# Reshaping a nanobody against a HEAT repeat protein

The target is a HEAT repeat domain-containing protein from Micrococcaceae.

Target sequence: MDRHDWDVHLPEPHRPRPDAGPVPPAAVLAGLESEDWQVREAACRVAGGQGVTEAERALEGLLADPDPRVRSAAAHALGTVGRESAARVLHGLVMDPDSVLASAAEEALERIAERLGRPDLRPGTDY

Starting nanobody (both chains are numbered sequentially): QVQLQESGGGLVQPGGSLRLSCAASGTSIFDYLVGWYRQAPGKERELVASIFSNVRRSYAESVEGRFTISRDNVKNTLYLQMNSLKPEDTAMYYCRDFVTNSWGQGTQVTVSS

Backbone model:
């Protein structure tokens, strides 16, 4: 029995628990598969914010999510965790008909190129 | 050079069905991230269905349960089965391969009584 996670008899309702940490990668991945677009969008933001590298492949698939808010959140998250395979798809998206996604893809490519030391991945290059 | 060509559009009554095909020539094989978009008059082009690898198929809420995306990698062809069609499904339909950033010319679907 883990006393730190579920000790409900403690009289400190406003104090955050000391073991509260980042969302586990498995929970992030499950959120990326949710039927609820709001959960998918939030999972993208968590994946990017926590650097959940395990999410890269799932995030690449979400670049074609039917909900535009999920698509742009996935693009932003890939700026943090994406590698060359993500950049390959993102390059096509800088001219996407959805201008919010196009802008997110441009920003993501800049971040990927800087993080990987690959200026050839920047938007506007011949990839 | 990759070329995509949609076919299978037409005029159909409400409640009817159509199957769209998207044939690829050249070296495109539809193996990673592909989708179907539609654009109704006066509206933005919207993604209605997609396939990611052999893992996931996704659908817009407006078509969920009525449309089915599929592909045949031997024939290098992407499909959209559209059932229970409604007037609001009237649009030009386009296929896209995200990796090659290739689009087809479009095929018109018109749902009218």
């Amino acid at each position: 029995m883990d006393r730190h996670d579920w000790d409900v008899h403690l009289p400190e309702p406003h104090r955050p628990r000391p073991d509260a940490g980042p969302v586990p990668p498995a929970a992030v991945l499950a959120g990326l598969e949710s039927e609820d677009w709001q959960v998918r969008e939030a999972a993208c933001r968590v994946a990017g914010g926590q650097g959940v590298t395990e999410a890269e492949r799932a995030l690449e698939g979400l670049l074609a999510d039917p909900d535009p808010r999920v698509r742009s959140a996935a693009a932003h998250a890939l700026g943090t965790v994406g590698r060359e395979s993500a950049a390959r798809v993102l390059h096509g998206l800088v001219m996407d008909p959805d201008s919010v996604l196009a802008s997110a893809a441009e920003e993501a490519l800049e971040r990927i190129a800087e993080r990987l030391g690959r200026p050839d991945l920047r938007p506007g290059t011949d990839y | 050079q990759v070329q995509l060509q949609e076919s299978g559009g037409g005029l159909v009554q409400p409640g009817g069905s159509l199957r769209l095909s998207c044939a690829a020539s050249g070296t495109s094989i539809f193996d990673y991230l592909v989708g179907w978009y539609r654009q109704a008059p006066g509206k933005e082009r919207e993604l209605v269905a997609s396939i990611f690898s052999n893992v996931r198929r996704s659908y817009a809420e407006s078509v969920e349960g009525r449309f089915t995306i599929s592909r045949d990698n031997v024939k290098n062809t992407l499909y959209l089965q559209m059932n229970s069609l409604k007037p609001e499904d009237t649009a030009m339909y386009y296929c896209r391969d995200f990796v090659t950033n290739s689009w087809g010319q479009g095929t018109q679907v018109t749902v009218s009584s």

However plausible they seem, all the structures and binding effects described here are computed, not measured.

## CDR2 and its neighbouring loops

The first step puts lysine in place of the binder's Arg56 and leucine in place of its Ser58. By the model's reckoning, this variant is a stronger binder than the starting design. Arg56 hydrogen-bonds to the backbone of target Leu32 but lies near another positive charge, target Arg40. Lysine instead forms a salt bridge with target Glu33, while the larger leucine extends serine's contact with target Pro66 to Asp65. Better charge pairing and broader packing may both help, and the variant becomes the baseline.

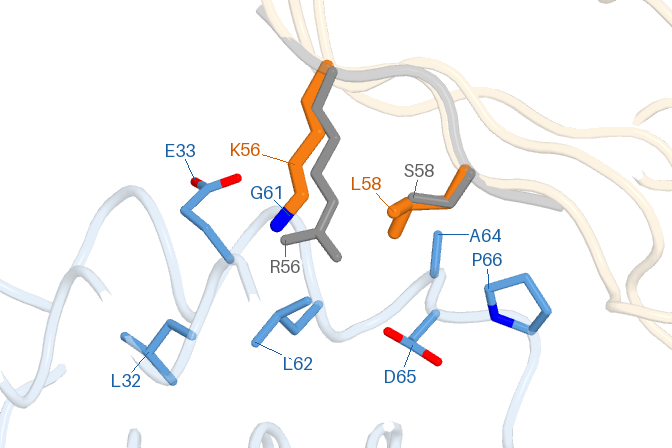
Lysine at binder position 56 and leucine at 58 near target Leu32, Glu33, Asp65 and Pro66, with old side chains gray, new ones orange and target residues blue. In every panel, a dashed line is a polar contact in that particular model; the text counts only contacts that most of the models share.

Next come methionine in place of Leu33 and valine in place of Leu58 in the binder. Compared with the baseline, this variant is predicted to bind far worse. Methionine reaches target Gly61 as well as Ala64, but the shorter valine keeps only target Pro66. The binder's Ser50 also stops packing against target Ala64, and its Phe98 leaves target Val89, suggesting a looser fit overall.

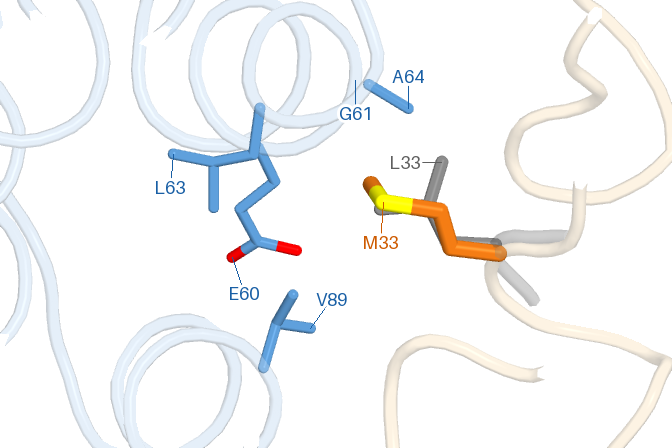
Methionine at binder position 33 near target Gly61 and Ala64.

With tyrosine in place of the binder's Phe52 and valine in place of its Arg96, predicted affinity falls steeply. The model cannot place this variant reliably, so only the old contacts offer clues. Phe52 lies against target Arg57, Glu60 and Gly61, and Arg96 forms a salt bridge with target Asp96. Valine cannot supply that charge, a plausible cost, though tyrosine's added hydroxyl may matter too.

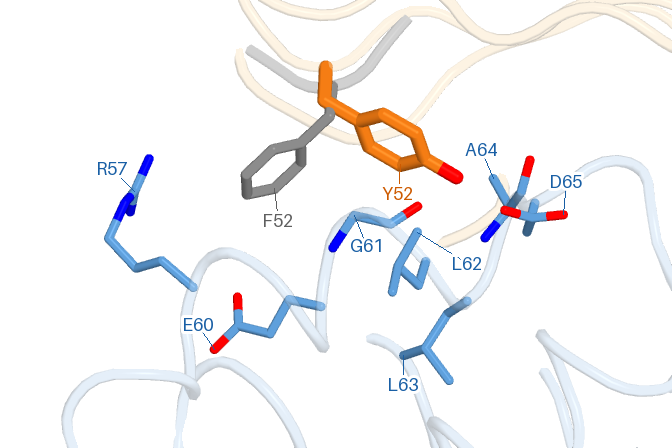
Tyrosine at binder position 52, overlaid on the baseline pose, near target Arg57, Glu60 and Gly61.

A binder with leucine in place of Tyr32 and alanine in place of Ser50 loses much of its computed affinity, and its position becomes uncertain. In the baseline, Tyr32 hydrogen-bonds to target Glu60 and touches Val89, while Ser50 hydrogen-bonds to the backbone of target Ala64. Both substitutions remove a hydroxyl, which may leave those polar groups without partners.

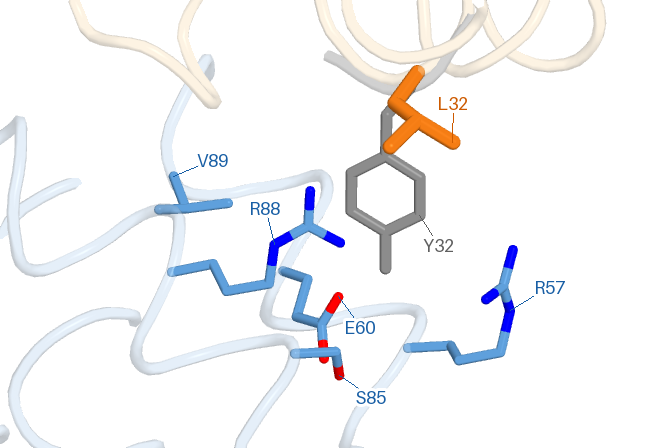
Leucine at binder position 32, overlaid on the baseline pose, near target Glu60 and Val89.

The next step gives the binder glutamate in place of Leu33, leucine in place of Phe52, alanine in place of Leu58 and arginine in place of Tyr59. The expected effect on binding is a sharp reduction, with no dependable docked structure. Glutamate puts a charge where leucine met the nonpolar target Ala64, and alanine offers little to cover target Asp65 and Pro66. Both could hurt, as could reshaping position 52; Tyr59 only grazed target Pro66.

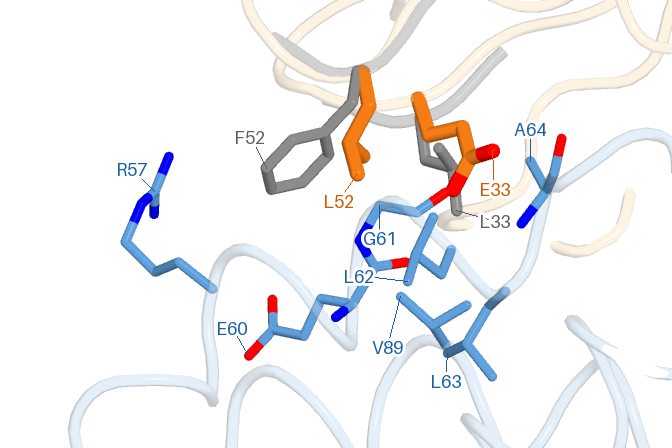
Glutamate at binder position 33 and leucine at 52, overlaid on the baseline pose, near target Arg57, Glu60, Gly61 and Ala64.

Introducing isoleucine in place of the binder's Tyr32, phenylalanine in place of Leu33, alanine in place of Ser53 and leucine in place of Phe98 is predicted to lower binding greatly. No trustworthy pose emerges. Isoleucine cannot hydrogen-bond to target Glu60, and moving aromatic bulk from position 98 to 33 may spoil the fit around target Ala64, Val89 and Leu93. Ser53 had only a marginal contact with target Arg57 to lose.

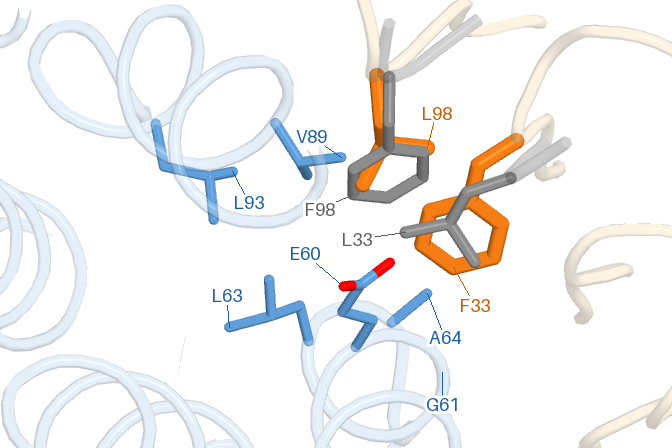
Phenylalanine at binder position 33 and leucine at 98, overlaid on the baseline pose, near target Ala64, Val89 and Leu93.

Now the binder takes leucine in place of Val34, asparagine in place of Phe52, tyrosine in place of Ser53 and lysine in place of Arg57. By the model's reckoning, it is a stronger binder than the baseline. Asparagine gives up the old ring's packing and merely brushes target Gly61, but Tyr53 now lies against target Arg57, whose flat, charged end can pair well with an aromatic ring. Binder positions 34 and 57 make no consistent contact before or after.

The binder's Leu33 also gains target Gly61, while its Tyr32 and Phe98 leave target Val89. Its Lys56 switches its salt bridge to target Glu35 and hydrogen-bonds to the backbone of target Glu33. The credit cannot be divided, and all four substitutions enter the new baseline.

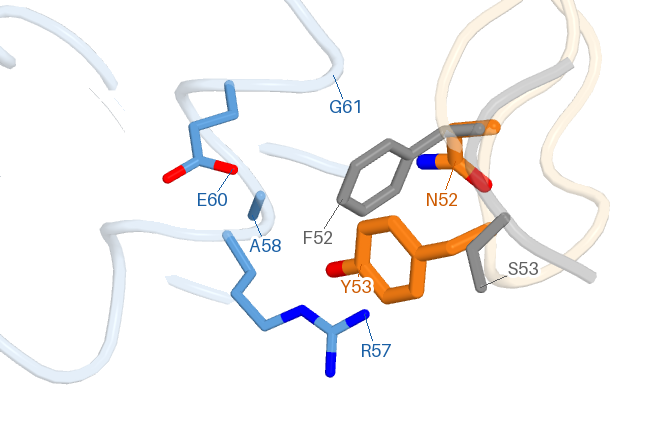
Asparagine at binder position 52 and tyrosine at 53 near target Arg57, Glu60 and Gly61.

## Around the target's Glu33 and Glu35

The next binder carries alanine in place of Ser50, glutamine in place of Lys56, phenylalanine in place of Leu58 and leucine in place of Asn101. Next to the baseline, it is predicted to bind far worse, and its placement is unresolved. Glutamine lacks the charge to pair with target Glu35. Alanine and leucine cannot make the side-chain hydrogen bonds to the backbone at target Ala64 and Gly92, and phenylalanine may crowd target Pro66.

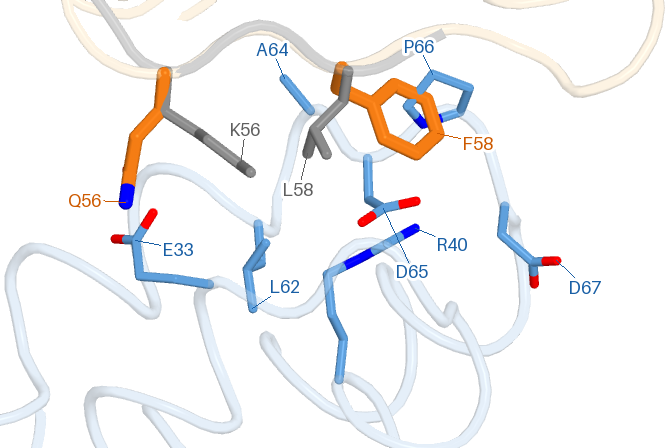
Glutamine at binder position 56 and phenylalanine at 58, overlaid on the baseline pose, near target Glu33, Asp65 and Pro66.

With methionine in place of the binder's Leu33 and arginine in place of its Lys56, modelled affinity falls. Methionine spreads beyond target Gly61 and Ala64 to Glu60, Leu63 and Val89. Arginine hydrogen-bonds along the target backbone from Leu32 to Ser34 and forms a salt bridge with Glu33 rather than Glu35. However, it again sits near target Arg40, and the binder's Tyr32 loses its hold on target Glu60. These costs may outweigh the wider contact.

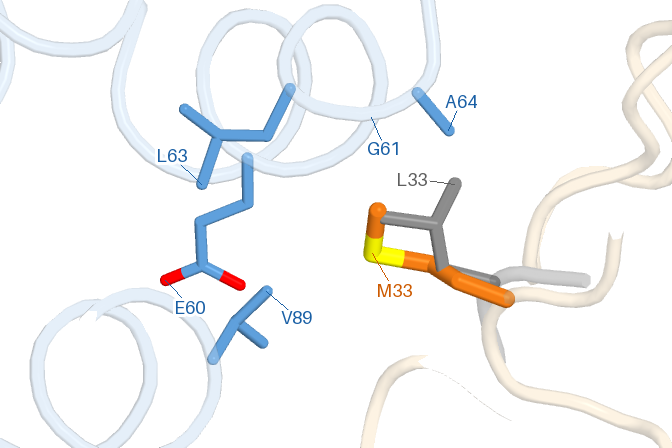
Methionine at binder position 33 near target Glu60, Gly61, Leu63, Ala64 and Val89.

A binder with aspartate in place of Tyr53, tyrosine in place of Lys56, aspartate in place of Tyr59 and leucine in place of Val99 loses predicted affinity. Asp53 trades ring packing for a salt bridge with target Arg57. Tyr56 rests against target Glu33 without lysine's hydrogen bond or its salt bridge to target Glu35, while positions 59 and 99 keep similar contacts. The new charge pair apparently does not repay the losses.

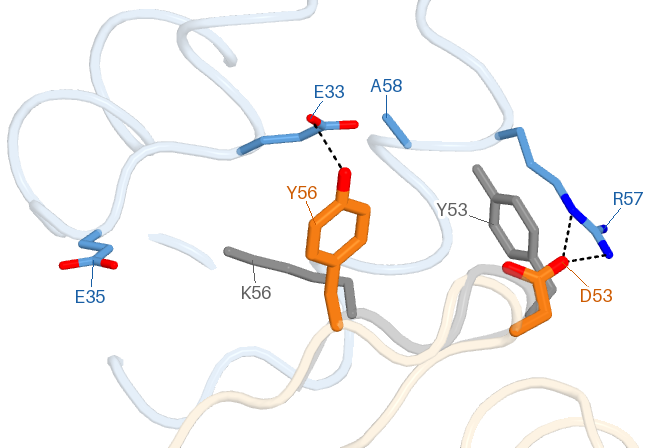
Aspartate at binder position 53 and tyrosine at 56 near target Glu33, Glu35 and Arg57.

## The aromatic contacts of the three loops

This step puts asparagine in place of both Tyr53 and Phe98 in the binder. The computed effect on binding is a severe reduction, and the model finds no convincing arrangement. The rings covered target Arg57 and the nonpolar target Ala64 and Leu93, respectively. Small, polar asparagine probably replaces too little of that surface.

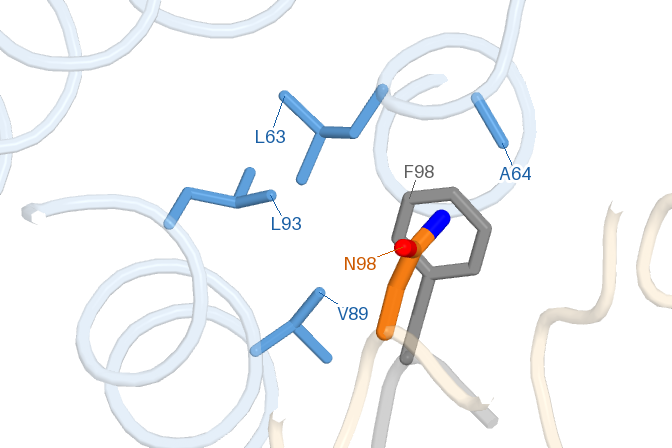
Asparagine at binder position 98 near target Ala64 and Leu93.

Introducing phenylalanine in place of the binder's Tyr32, tryptophan in place of both Tyr53 and Phe98, and arginine in place of Tyr59 is expected to lower binding sharply. The larger rings reach further, Trp53 adding target Glu60 and Trp98 adding target Val89, while Arg59 stays peripheral. Yet Phe32, lacking the hydroxyl that bonded to target Glu60, has no stable contact, and the binder's Lys56 loses its salt bridge. Extra bulk seems a poor exchange for these polar links.

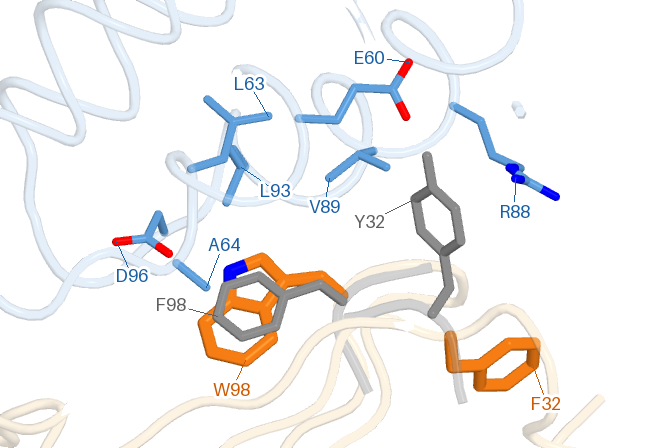
Phenylalanine at binder position 32 and tryptophan at 98 near target Glu60, Ala64, Val89 and Leu93.

Next the binder receives tryptophan in place of Tyr32, proline in place of Leu33, leucine in place of Phe98 and glutamate in place of Val99. By the model's reckoning, it is a much weaker binder than the baseline, with no reliable pose. Tryptophan may miss tyrosine's bond to target Glu60, proline may distort CDR1, and leucine offers less surface to target Leu93. Glutamate could in principle pair with target Arg88, which valine touched, but nothing here demonstrates that.

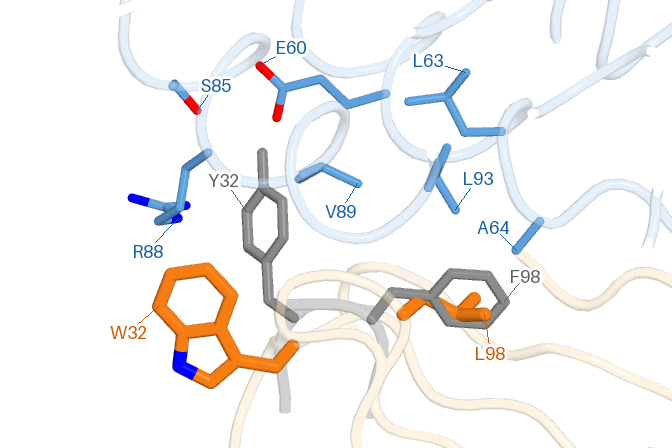
Tryptophan at binder position 32 and leucine at 98, overlaid on the baseline pose, near target Glu60, Ala64 and Leu93.

Another step places phenylalanine in place of the binder's Tyr53 and histidine in place of its Arg96. Compared with the baseline, the variant is predicted to bind far worse and cannot be positioned with confidence. Phenylalanine retains a ring for target Arg57. Histidine, shorter and mostly neutral, is unlikely to match arginine's salt bridge with target Asp96 and hydrogen bond to the backbone of target Gly92. That makes it the likelier cause, though neither substitution is tested alone.

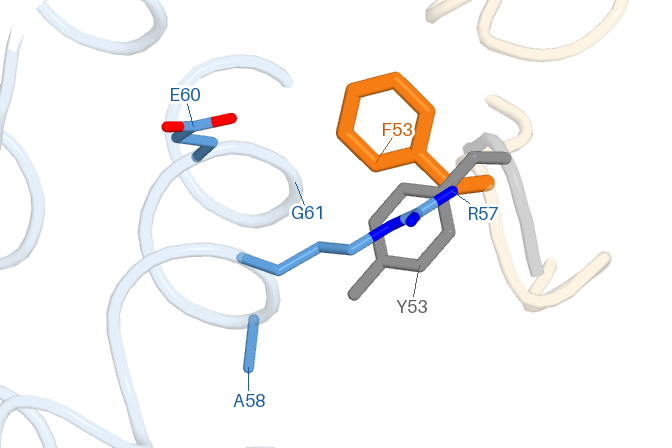
Phenylalanine at binder position 53 near target Arg57.

## Around the target's Ala64 and Gly92

With aspartate in place of the binder's Tyr32, leucine in place of Ser50, histidine in place of Lys56 and tyrosine in place of Asn101, computed affinity drops steeply and the binding mode becomes unclear. Aspartate may repel target Glu60, and histidine is a poor charge partner for target Glu35. Leucine and tyrosine add bulk where smaller residues bonded to the backbone at target Ala64 and Gly92.

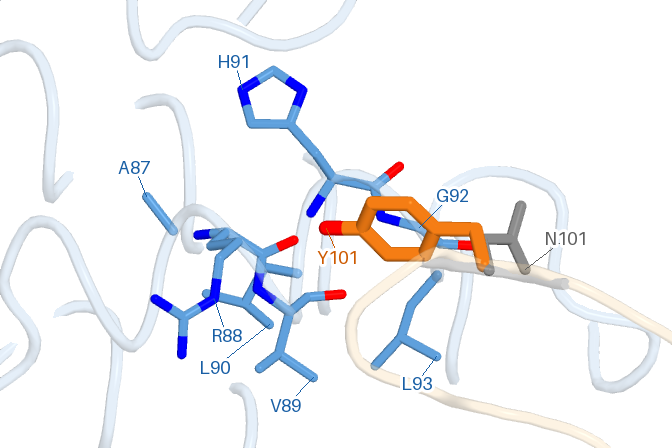
Tyrosine at binder position 101, overlaid on the baseline pose, near target Gly92.

A binder with asparagine in place of Ser50 and threonine in place of Asn101 loses much of its predicted affinity, again without a credible pose. Both new residues can hydrogen-bond, but asparagine is longer than serine and threonine shorter than asparagine. The backbone bonds at target Ala64 and Gly92 may therefore depend on exact reach as well as polarity.

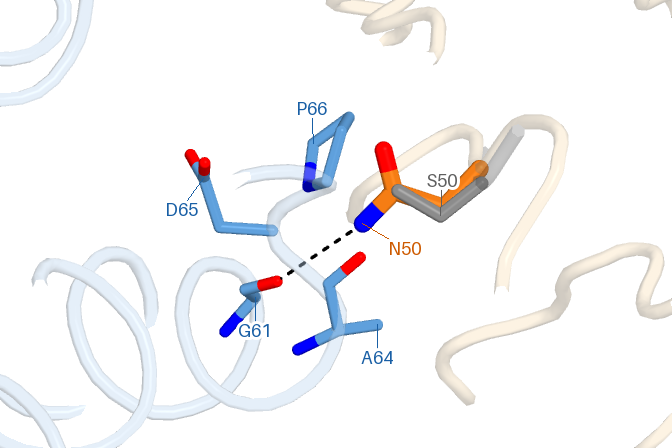
Asparagine at binder position 50 near target Ala64.

The following step puts valine in place of the binder's Tyr53 and leucine in place of its Phe98. Relative to the baseline, the predicted effect is to reduce binding. Valine no longer holds target Arg57, and leucine keeps target Ala64 but loses Leu93. Both are hydrophobic, yet they seem too small to span the surfaces the rings covered.

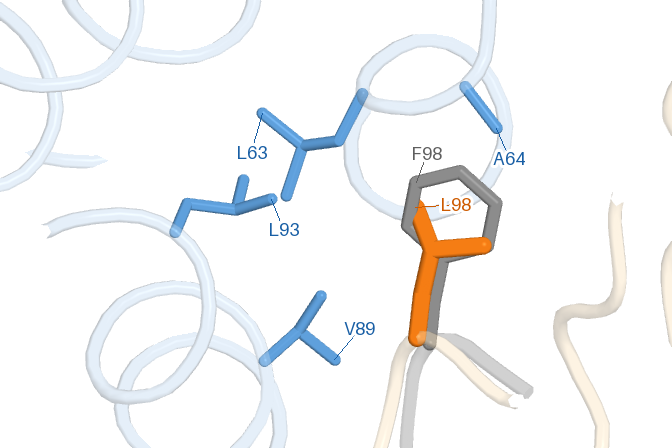
Leucine at binder position 98 near target Ala64 and Leu93.

## The complete interface

The best design is the baseline set in the seventh step, carrying Leu34, Asn52, Tyr53, Lys56, Lys57 and Leu58. It is predicted to bind far better than the starting nanobody, with a confidently modelled interface.

Final sequence: QVQLQESGGGLVQPGGSLRLSCAASGTSIFDYLLGWYRQAPGKERELVASINYNVKKLYAESVEGRFTISRDNVKNTLYLQMNSLKPEDTAMYYCRDFVTNSWGQGTQVTVSS

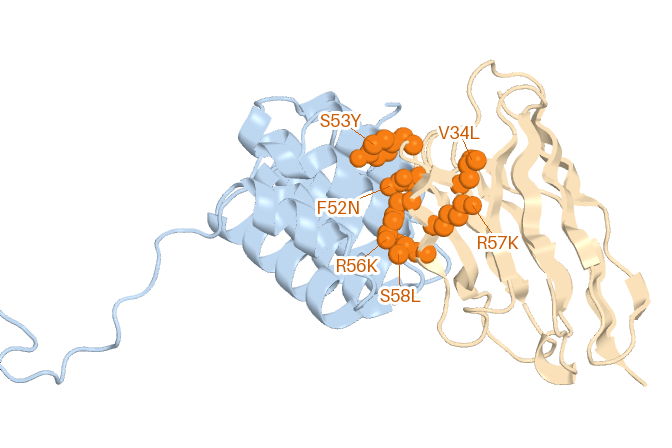
The final complex, with the target pale blue, the binder pale orange and side chains that differ from the start as orange spheres.

Because substitutions always come in groups, the preferences of individual positions are inferences. For packing, the predictions favor binder Leu33 against target Gly61 and Ala64, Leu58 over target Asp65 and Pro66, Tyr53 against target Arg57, and Phe98 across target Ala64 and Leu93. Binder position 52 need not be aromatic when Tyr53 is present. The binder's Val99 covers target Arg88, and its untested framework residues Arg45, Leu47 and Trp103 meet target Ala64, Pro66 and Pro97.

Around that packing, the predictions favor positive charges at binder Lys56 and Arg96, facing target Glu35 and Asp96. They also favor well-placed hydrogen bonds from binder Tyr32 to target Glu60, and from binder Ser50 and Asn101 to the backbone at target Ala64 and Gly92. They argue against removing those charges, resizing those hydrogen-bonding side chains, bringing arginine near target Arg40, shrinking the rings at binder positions 53 and 98, or adding bulk at the expense of a polar link.